# Engineering a Minibinder Against a BON Domain Protein

The target is a BON domain-containing protein from *Actinoplanes xinjiangensis*, possibly represented here by a single domain. Its binding site spans a helical face, a neighboring strand and the loop that follows.

Target sequence: MAIYYIEFPDAVSSPDDIRLAVRVAEQLENQLPNRGRRIVVEVQNRIVILRGEAPSAQFFHLAGQIVWKTPGVADLSNQLIVQPPP

Starting minibinder, 63 residues: HPNYLAFAKDFSETQKKRMAEEFGDFLKKNLPGLSKEEKIKMVNSMPGFDDKMRELAIERINQ

Predicted complex (target, then binder):
Amino acid sequence: MAIYYIEFPDAVSSPDDIRLAVRVAEQLENQLPNRGRRIVVEVQNRIVILRGEAPSAQFFHLAGQIVWKTPGVADLSNQLIVQPPP
Amino acid sequence: HPNYLAFAKDFSETQKKRMAEEFGDFLKKNLPGLSKEEKIKMVNSMPGFDDKMRELAIERINQ
Repeated sequence: MAIYYIEFPDAVSSPDDIRLAVRVAEQLENQLPNRGRRIVVEVQNRIVILRGEAPSAQFFHLAGQIVWKTPGVADLSNQLIVQPPP
Repeated sequence: HPNYLAFAKDFSETQKKRMAEEFGDFLKKNLPGLSKEEKIKMVNSMPGFDDKMRELAIERINQ
């Protein structure tokens, strides 16, 4: 079951931003350890916004690294918040 | 491999600056109950940070 969700802003997303969001979500799913937490990926004008929960500061930083390594990213707004494991 | 992405050498200076700034801001916004000293300890213990990234994150914490 997918745990990374792509959201589009109210404005219509460009095809390039849609493809970037898919690439980011795939990289996060492949490389980021997850414990069932929901992470939302939004892309607008090659700016990636991450929202959701991070279980640790290390997770927050690793998620950011993955986004920055993804081709096509111009900037990142990492809005993950700390939510310790239940 | 997770360790591959933890090394600062794999990122441009611009990318490292943004990551360090975001980490400092994250600690301020998400862990307000930690003292500045505790936040600085967290920065200094982060795997994959180089000296410049640590300096930038700490500068952010002190703002």

All structures and binding changes described here are computed predictions, not measurements.

The target's helical face presents Phe60, His61, Leu62, Gln65, Trp68 and Lys69, while its strand offers the charge of Asp75 and the backbone of Leu76 and Asn78. The binder meets this site with its first helix and nearby loops. Each step mutates the template, the best binder so far, and is compared with it.

## Step 1. Positions 18 and 26

Mutating Arg18 to Ser and Phe26 to Tyr lowers predicted affinity. In the template, Arg18 lies against target Trp68, forms a salt bridge with Asp75 and hydrogen bonds to the Leu76 backbone. Serine is probably too short for these roles. Tyrosine adds a hydroxyl where Phe26 meets the target's nonpolar Ala57, Phe60 and Val82. The variant has no reliable pose, so either change could be responsible.

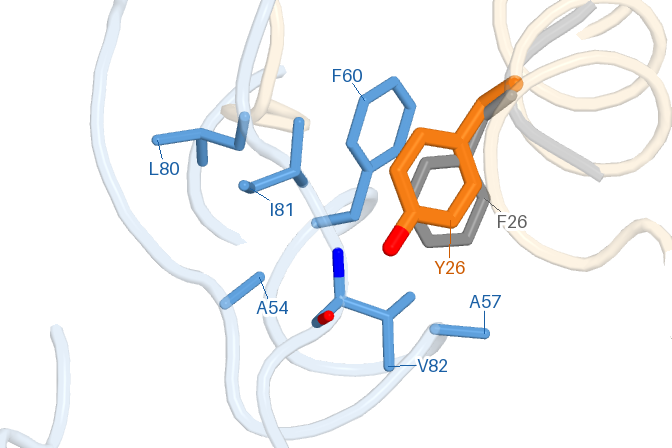
Phe26 to Tyr, overlaid on the template pose, with the old side chain gray, the new one orange and target residues, including Ala57, Phe60 and Val82, blue. Here and below, any dashes link polar atoms that lie close in one sampled model; the description keeps to bonds found in a majority of the models.

## Step 2. Positions 5 and 22

Upon mutation of Leu5 to Met and Glu22 to Arg, the complex is predicted to form far less readily. Leu5 rests on target Leu62, while Glu22 touches target Phe60 and hydrogen bonds to the Asn78 backbone. Reversing the charge near binder Arg18 may be disruptive, although the new contacts are uncertain.

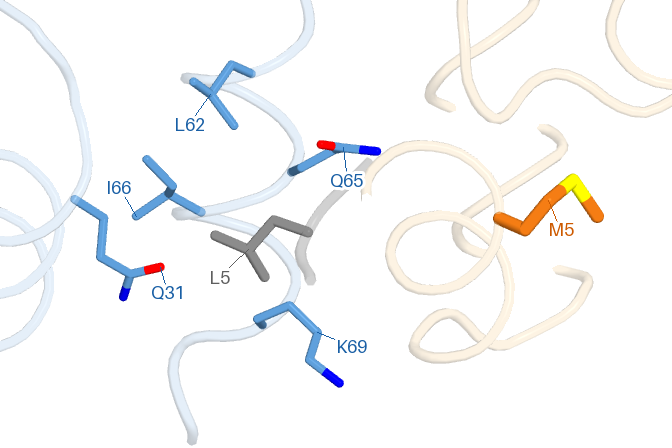
Leu5 to Met, overlaid on the template pose near target Leu62, Gln65 and Ile66.

## Step 3. Positions 11 and 49

When Phe11 to Tyr and Phe49 to Tyr are introduced, predicted binding declines sharply. Phe11 nestles among target Gln65, Trp68 and Lys69, and Phe49 leans on target His61. Burying a hydroxyl without a partner is costly, which could explain the loss, but no dependable pose confirms it.

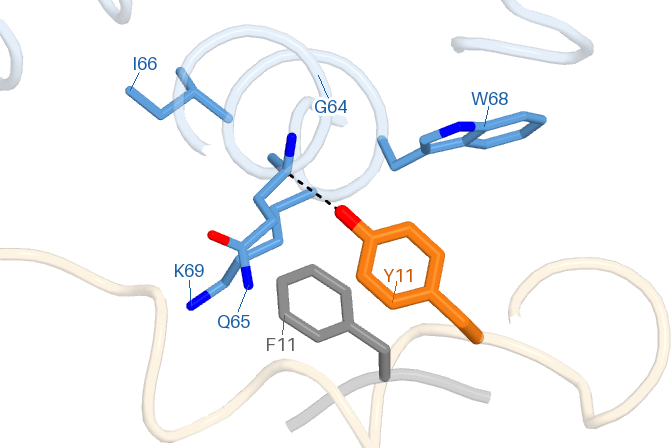
Phe11 to Tyr beside target Gln65, Trp68 and Lys69.

## Step 4. Positions 6, 11 and 22

Modeled together, Ala6 to Met, Phe11 to Tyr and Glu22 to Tyr appear to impair binding. The backbone of Ala6 hydrogen bonds to target Gln65 in the template; the variant's contacts are unresolved. Tyr11 recurs with a smaller loss than in step 3, but its differing companions obscure its own effect.

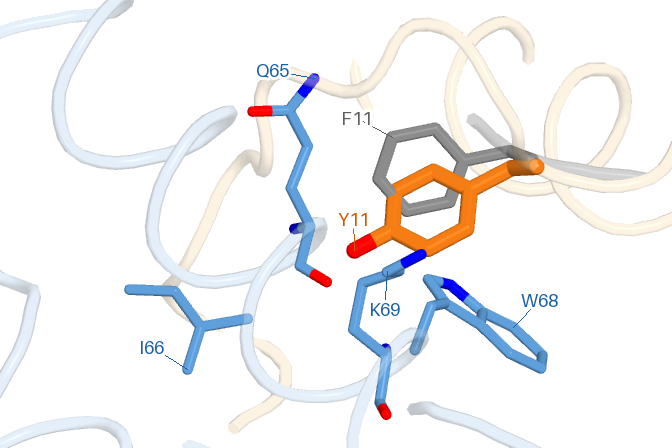
Phe11 to Tyr, overlaid on the template pose near target Gln65, Trp68 and Lys69.

## Step 5. Positions 6, 22 and 26

The variant with Ala6 to Phe, Glu22 to Gln and Phe26 to Ala is predicted to perform better than the template. Phe6 keeps the backbone hydrogen bond and spreads its ring over target Leu62, Gln65, Ile66 and Lys69. Gln22 bonds to the target backbone at both Leu76 and Asn78, plausibly because an amide can both donate and accept hydrogen bonds. Ala26 touches only target Phe60.

Elsewhere, binder Phe23 gains contact with target His61 and binder Leu31 with target Pro84, while binder Gln15 loses its bond to the target's Trp68 backbone. No mutation can be credited alone, and all three enter the template.

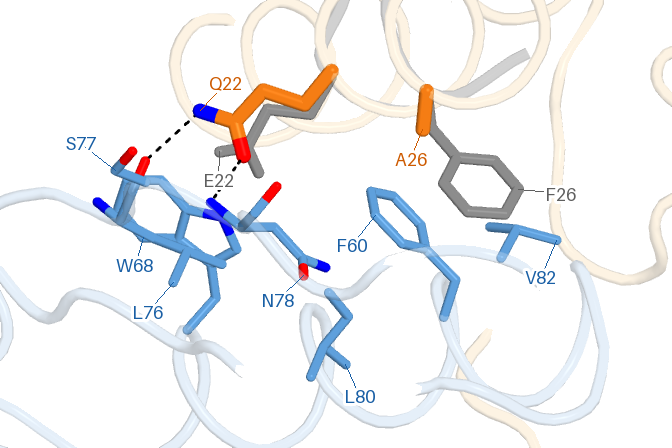
Glu22 to Gln and Phe26 to Ala beside target Phe60, Leu76, Asn78 and Val82.

## Step 6. Positions 3, 6 and 18

With Asn3 to Asp, Phe6 to Pro and Arg18 to Lys, predicted binding goes down steeply. Asn3 only grazes the target. Proline removes the ring lying on the target helix and restricts the loop, while lysine keeps the charge but lacks arginine's flat guanidinium group. Either might matter, but the variant cannot be placed reliably.

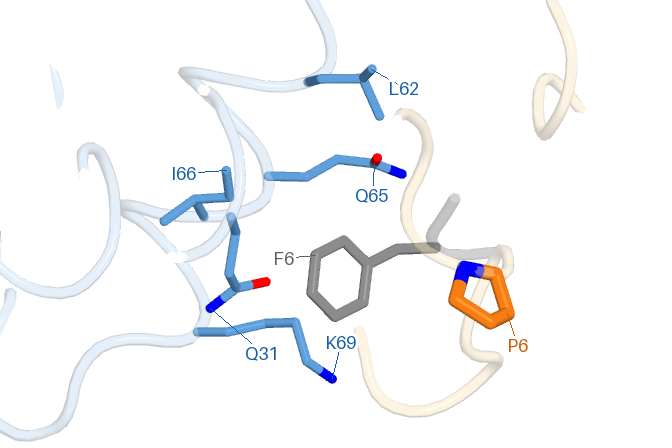
Phe6 to Pro beside target Leu62, Gln65, Ile66 and Lys69.

## Step 7. Positions 6, 15 and 18

Mutating Phe6 to Tyr, Gln15 to Asn and Arg18 to Met greatly lowers predicted affinity. Gln15 and Arg18 both lie against target Trp68. No clear pose emerges, but asparagine has less reach, methionine cannot form the salt bridge to target Asp75, and tyrosine adds polarity to a packing ring.

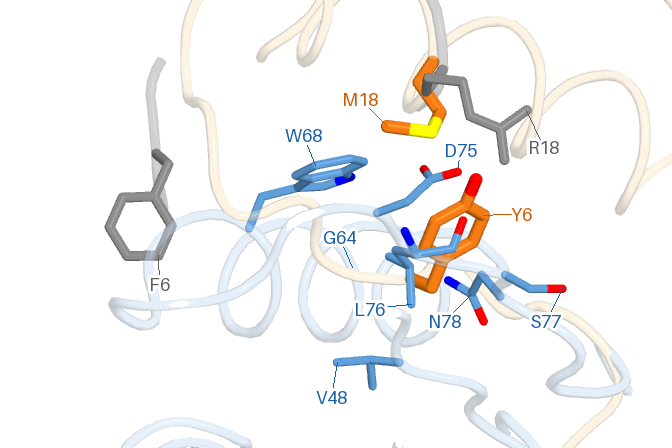
Phe6 to Tyr and Arg18 to Met, overlaid on the template pose with target Trp68, Asp75 and Leu76.

## Step 8. Positions 6 and 49

Upon mutation of Phe6 to Tyr and Phe49 to Ile, the complex is expected to form much less readily. Its geometry is uncertain. The hydroxyl may suit target Leu62 and Ile66 poorly, or branched isoleucine may fail to replace a flat ring against target His61.

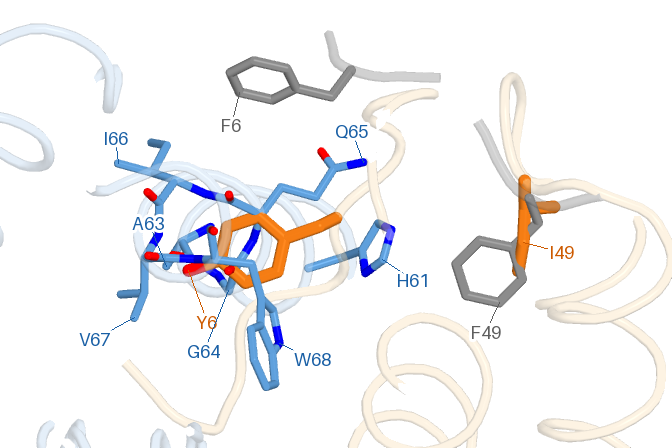
Phe6 to Tyr and Phe49 to Ile, overlaid on the template pose with target His61, Gln65 and Ile66.

## Step 9. Positions 19 and 22

When Met19 to Val and Gln22 to Leu are introduced, modeled binding declines severely. Flexible Met19 extends among target His61, Gln65 and Trp68, a space valine probably underfills. Leucine lacks an amide to pair with the target strand. Without a trustworthy pose, both explanations remain inferences.

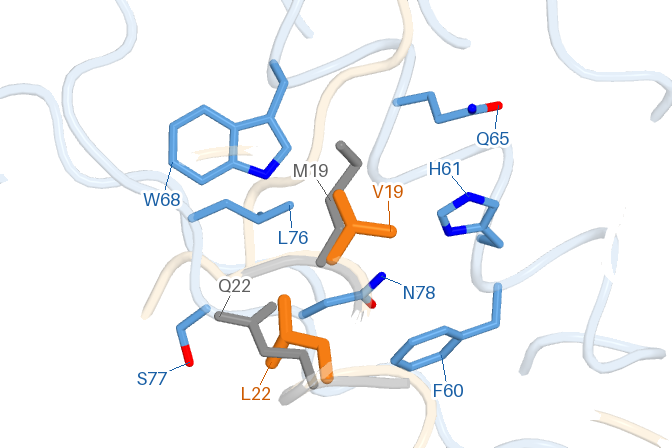
Met19 to Val and Gln22 to Leu, overlaid on the template pose near target His61, Trp68, Leu76 and Asn78.

## Step 10. Positions 2 and 4

Modeled together, Pro2 to Ser and Tyr4 to Ile appear to enhance binding greatly. Pro2 brushes target Asn30 and Gln31, whereas Ser2 makes no lasting contact. Tyr4 rests on target Gln31, whereas Ile4 only skims it and Leu62. These contacts do not explain the gain, though the binder's loop may settle more easily. Both mutations join the template.

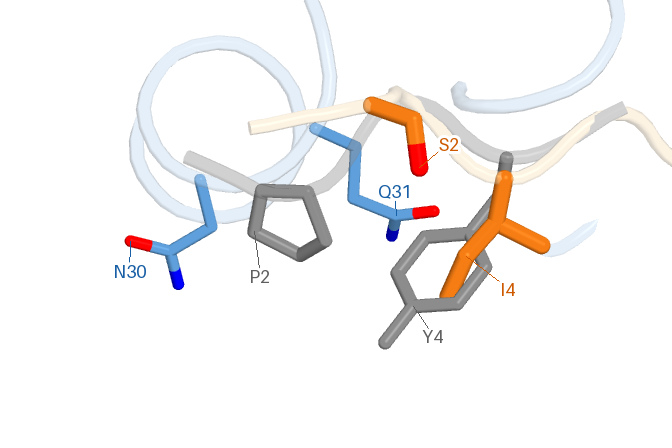
Pro2 to Ser and Tyr4 to Ile beside target Asn30 and Gln31.

## Step 11. Positions 3, 11 and 15

The variant with Asn3 to Phe, Phe11 to His and Gln15 to Pro is predicted to perform far worse than the template. Asn3 now touches target Pro33 in the template, but the variant's placement is unclear. Histidine makes the ring beside target Trp68 smaller and more polar, and proline may distort the binder's first helix.

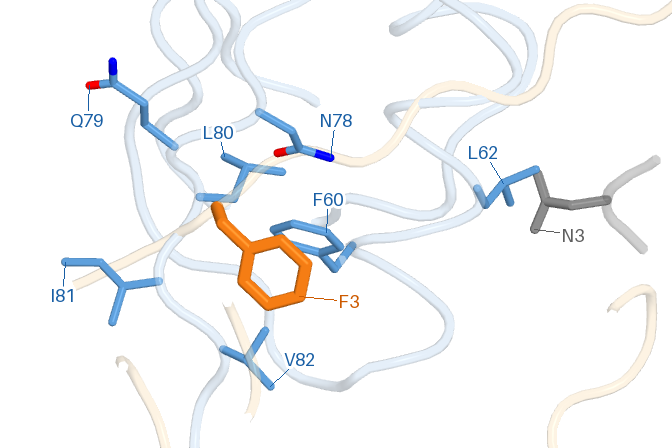
Asn3 to Phe, overlaid on the template pose with target Phe60, Leu62 and Asn78 through Val82.

## Step 12. Positions 6 and 26

With Phe6 to Glu and Ala26 to Leu, predicted binding goes down sharply. Glu6 loses hold of target Gln65 and Lys69, while Leu26 reaches target Ala57, Phe60 and Val82. Binder Phe7 picks up target Lys69, but hydrogen bonds from binder Asp10 to Lys69 and binder Gln22 to target Asn78 vanish, and binder Phe23 leaves Phe60. The added packing at position 26 may fail to compensate, or may itself displace its neighbors.

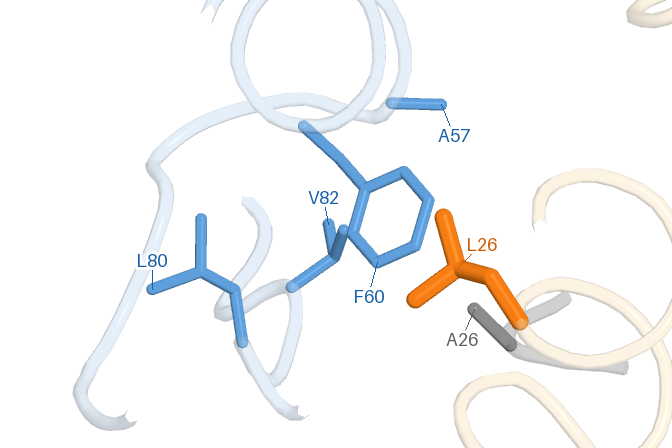
Ala26 to Leu beside target Ala57, Phe60, Leu80 and Val82.

## Step 13. Positions 15 and 23

Mutating Gln15 to Trp and Phe23 to Trp greatly reduces computed affinity. Gln15 already adjoins target Trp68, and Phe23 fits against target Ala57, Phe60 and His61. Bulky indole rings may crowd either site, though no settled pose shows this.

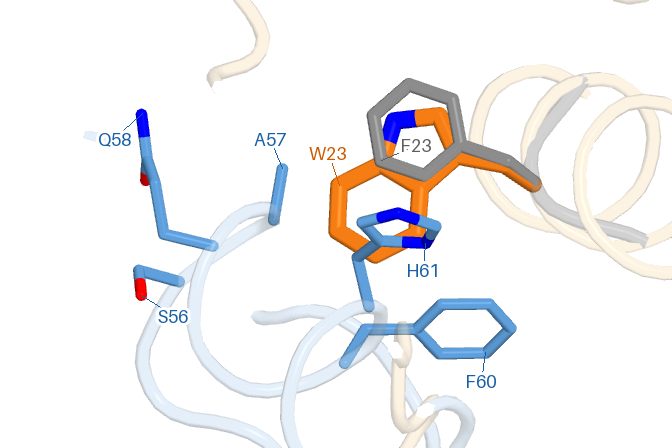
Phe23 to Trp, overlaid on the template pose near target Ala57, Phe60 and His61.

## Step 14. Positions 18 and 22

Upon mutation of Arg18 to Lys and Gln22 to Arg, the complex is predicted to form far less readily. Both original residues hydrogen bond to the target strand. The new contacts are unknown, but the result suggests that positive charge near target Asp75 cannot substitute for hydrogen bond geometry.

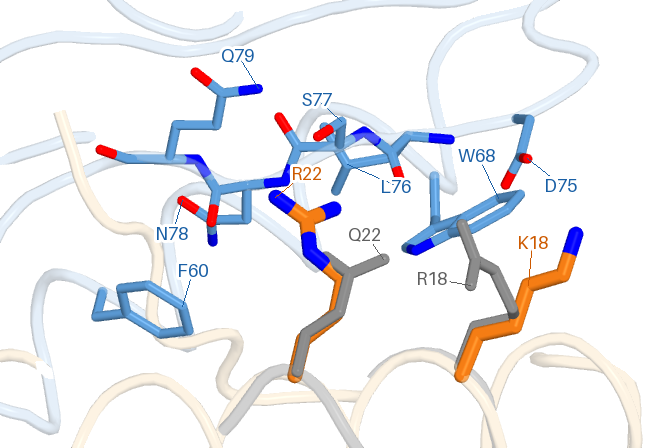
Arg18 to Lys and Gln22 to Arg, overlaid on the template pose near target Asp75, Leu76 and Asn78.

## Step 15. Positions 10, 11 and 19

When Asp10 to Asn, Phe11 to Leu and Met19 to Tyr are introduced, predicted binding declines steeply. Asn10 loses the backbone bond to target Lys69, and Leu11 retains only target Trp68. Tyr19 hydrogen bonds to target His61 and also touches Gly64, Trp68 and Leu76. The binder shifts: its Phe7 and Pro47 gain contacts, but its Phe6 leaves target Gln65 and its Arg18 leaves target Trp68. The new bonds apparently do not repay the disturbed packing.

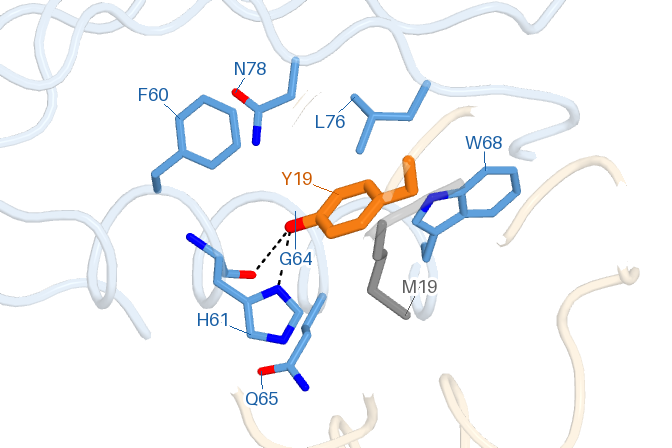
Met19 to Tyr beside target His61, Gly64, Trp68 and Leu76.

## Step 16. Positions 11 and 39

Modeled together, Phe11 to Ala and Lys39 to Leu appear to impair binding severely. Lys39, in the binder's second helix, has no persistent target contact. Removing the ring from target Gln65, Trp68 and Lys69 is therefore the likelier cause, although the pose is uncertain and an effect on folding remains possible.

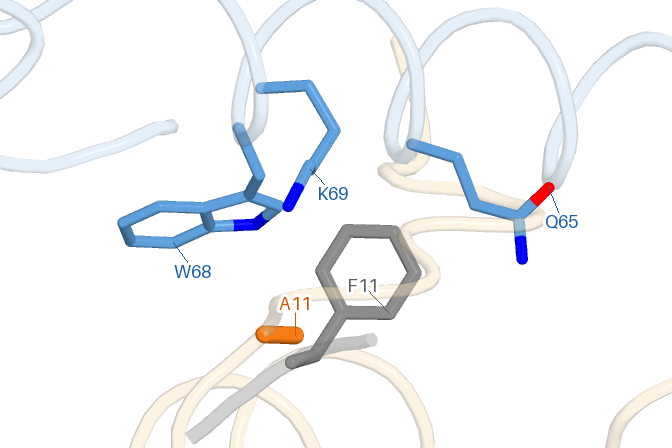
Phe11 to Ala, overlaid on the template pose near target Gln65, Trp68 and Lys69.

## Step 17. Positions 6, 18 and 42

The variant with Phe6 to Trp, Arg18 to Phe and Met42 to Lys is expected to perform far worse than the template. It has no convincing pose. Tryptophan may be oversized beside target Gln65, phenylalanine cannot pair with target Asp75, and lysine adds charge where Met42 lightly brushes target Ala57.

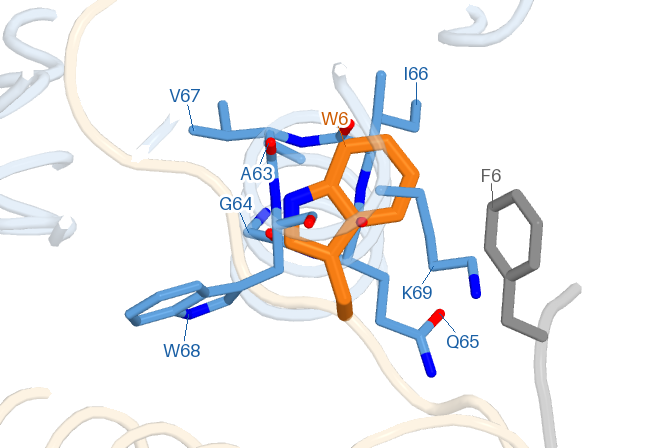
Phe6 to Trp, overlaid on the template pose near target Gln65, Ile66 and Lys69.

## Step 18. Positions 3 and 6

With Asn3 to Leu and Phe6 to Pro, predicted binding goes down. Position 3 trades packing against target Pro33 for a glancing contact with Gln31, and Pro6 disengages from the target. As in step 12, binder Phe7 meets target Lys69 while binder Asp10 loses its bond there, suggesting that Phe6 helps position this loop.

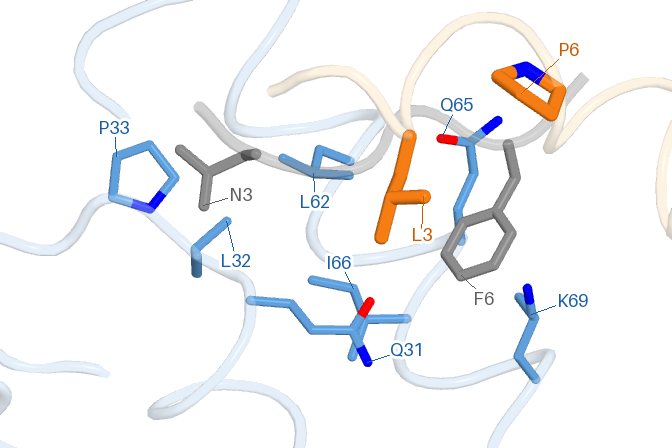
Asn3 to Leu and Phe6 to Pro beside target Gln31, Pro33, Gln65 and Lys69.

## Step 19. Positions 7 and 46

Mutating Phe7 to Tyr and Met46 to Thr raises predicted affinity. Neither ring at position 7 holds a stable target contact, and Thr46 keeps target His61 while giving up Ala57 and Gln58. Binder Leu27 gains target Val82, and binder Phe6 loses its backbone bond to target Gln65. These exchanges do not clearly explain the improvement. Both mutations are carried forward.

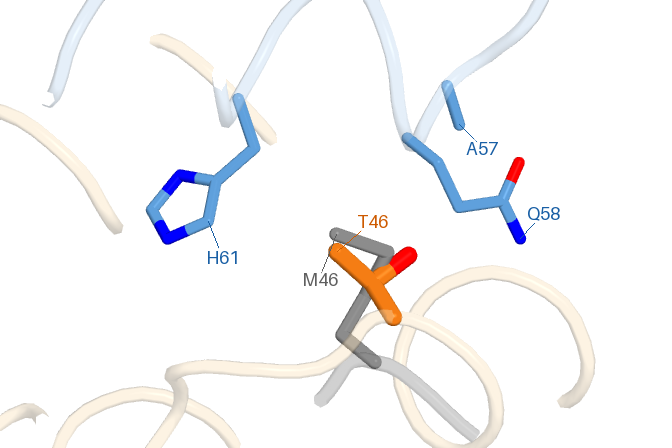
Met46 to Thr beside target Ala57, Gln58 and His61.

## What the target wants from a binder

The best design combines steps 5, 10 and 19 and is predicted to bind far better than the start.

Final sequence: HSNILFYAKDFSETQKKRMAEQFGDALKKNLPGLSKEEKIKMVNSTPGFDDKMRELAIERINQ

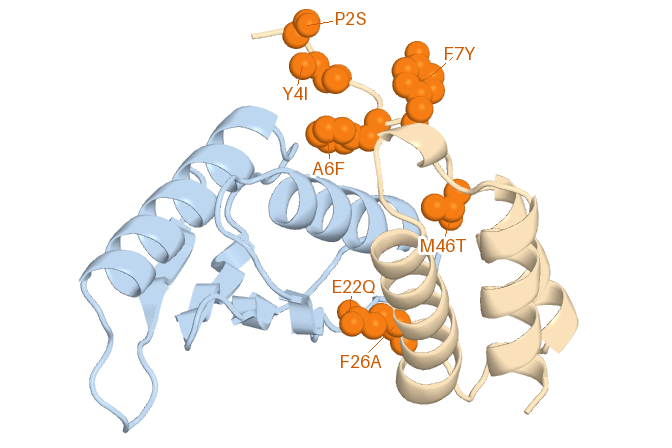
The final complex, with the target pale blue, the binder pale orange and side chains that differ from the start as orange spheres.

On the target's helical face, the predictions favor nonpolar side chains of matched size. Binder Phe6 covers target Leu62 and Ile66, binder Phe11 and Met19 meet Gln65 and Trp68, and binder Phe23 and Phe49 adjoin His61. Along the target strand they favor polar partners: Arg18 for Asp75 and the Leu76 backbone, and Gln22 for the backbone of Leu76 and Asn78. Binder Leu27, Asn30, Leu31 and Leu34 extend the interface along the target loop from Ile81 to Pro85, while small residues suffice at binder positions 26 and 46.

The predictions disfavor variants that replace binder Phe6, Phe11, Arg18, Met19 or Phe49, even conservatively, enlarge Phe23, or put arginine, leucine or tyrosine at position 22. Because every step combines mutations, each of these preferences is an inference.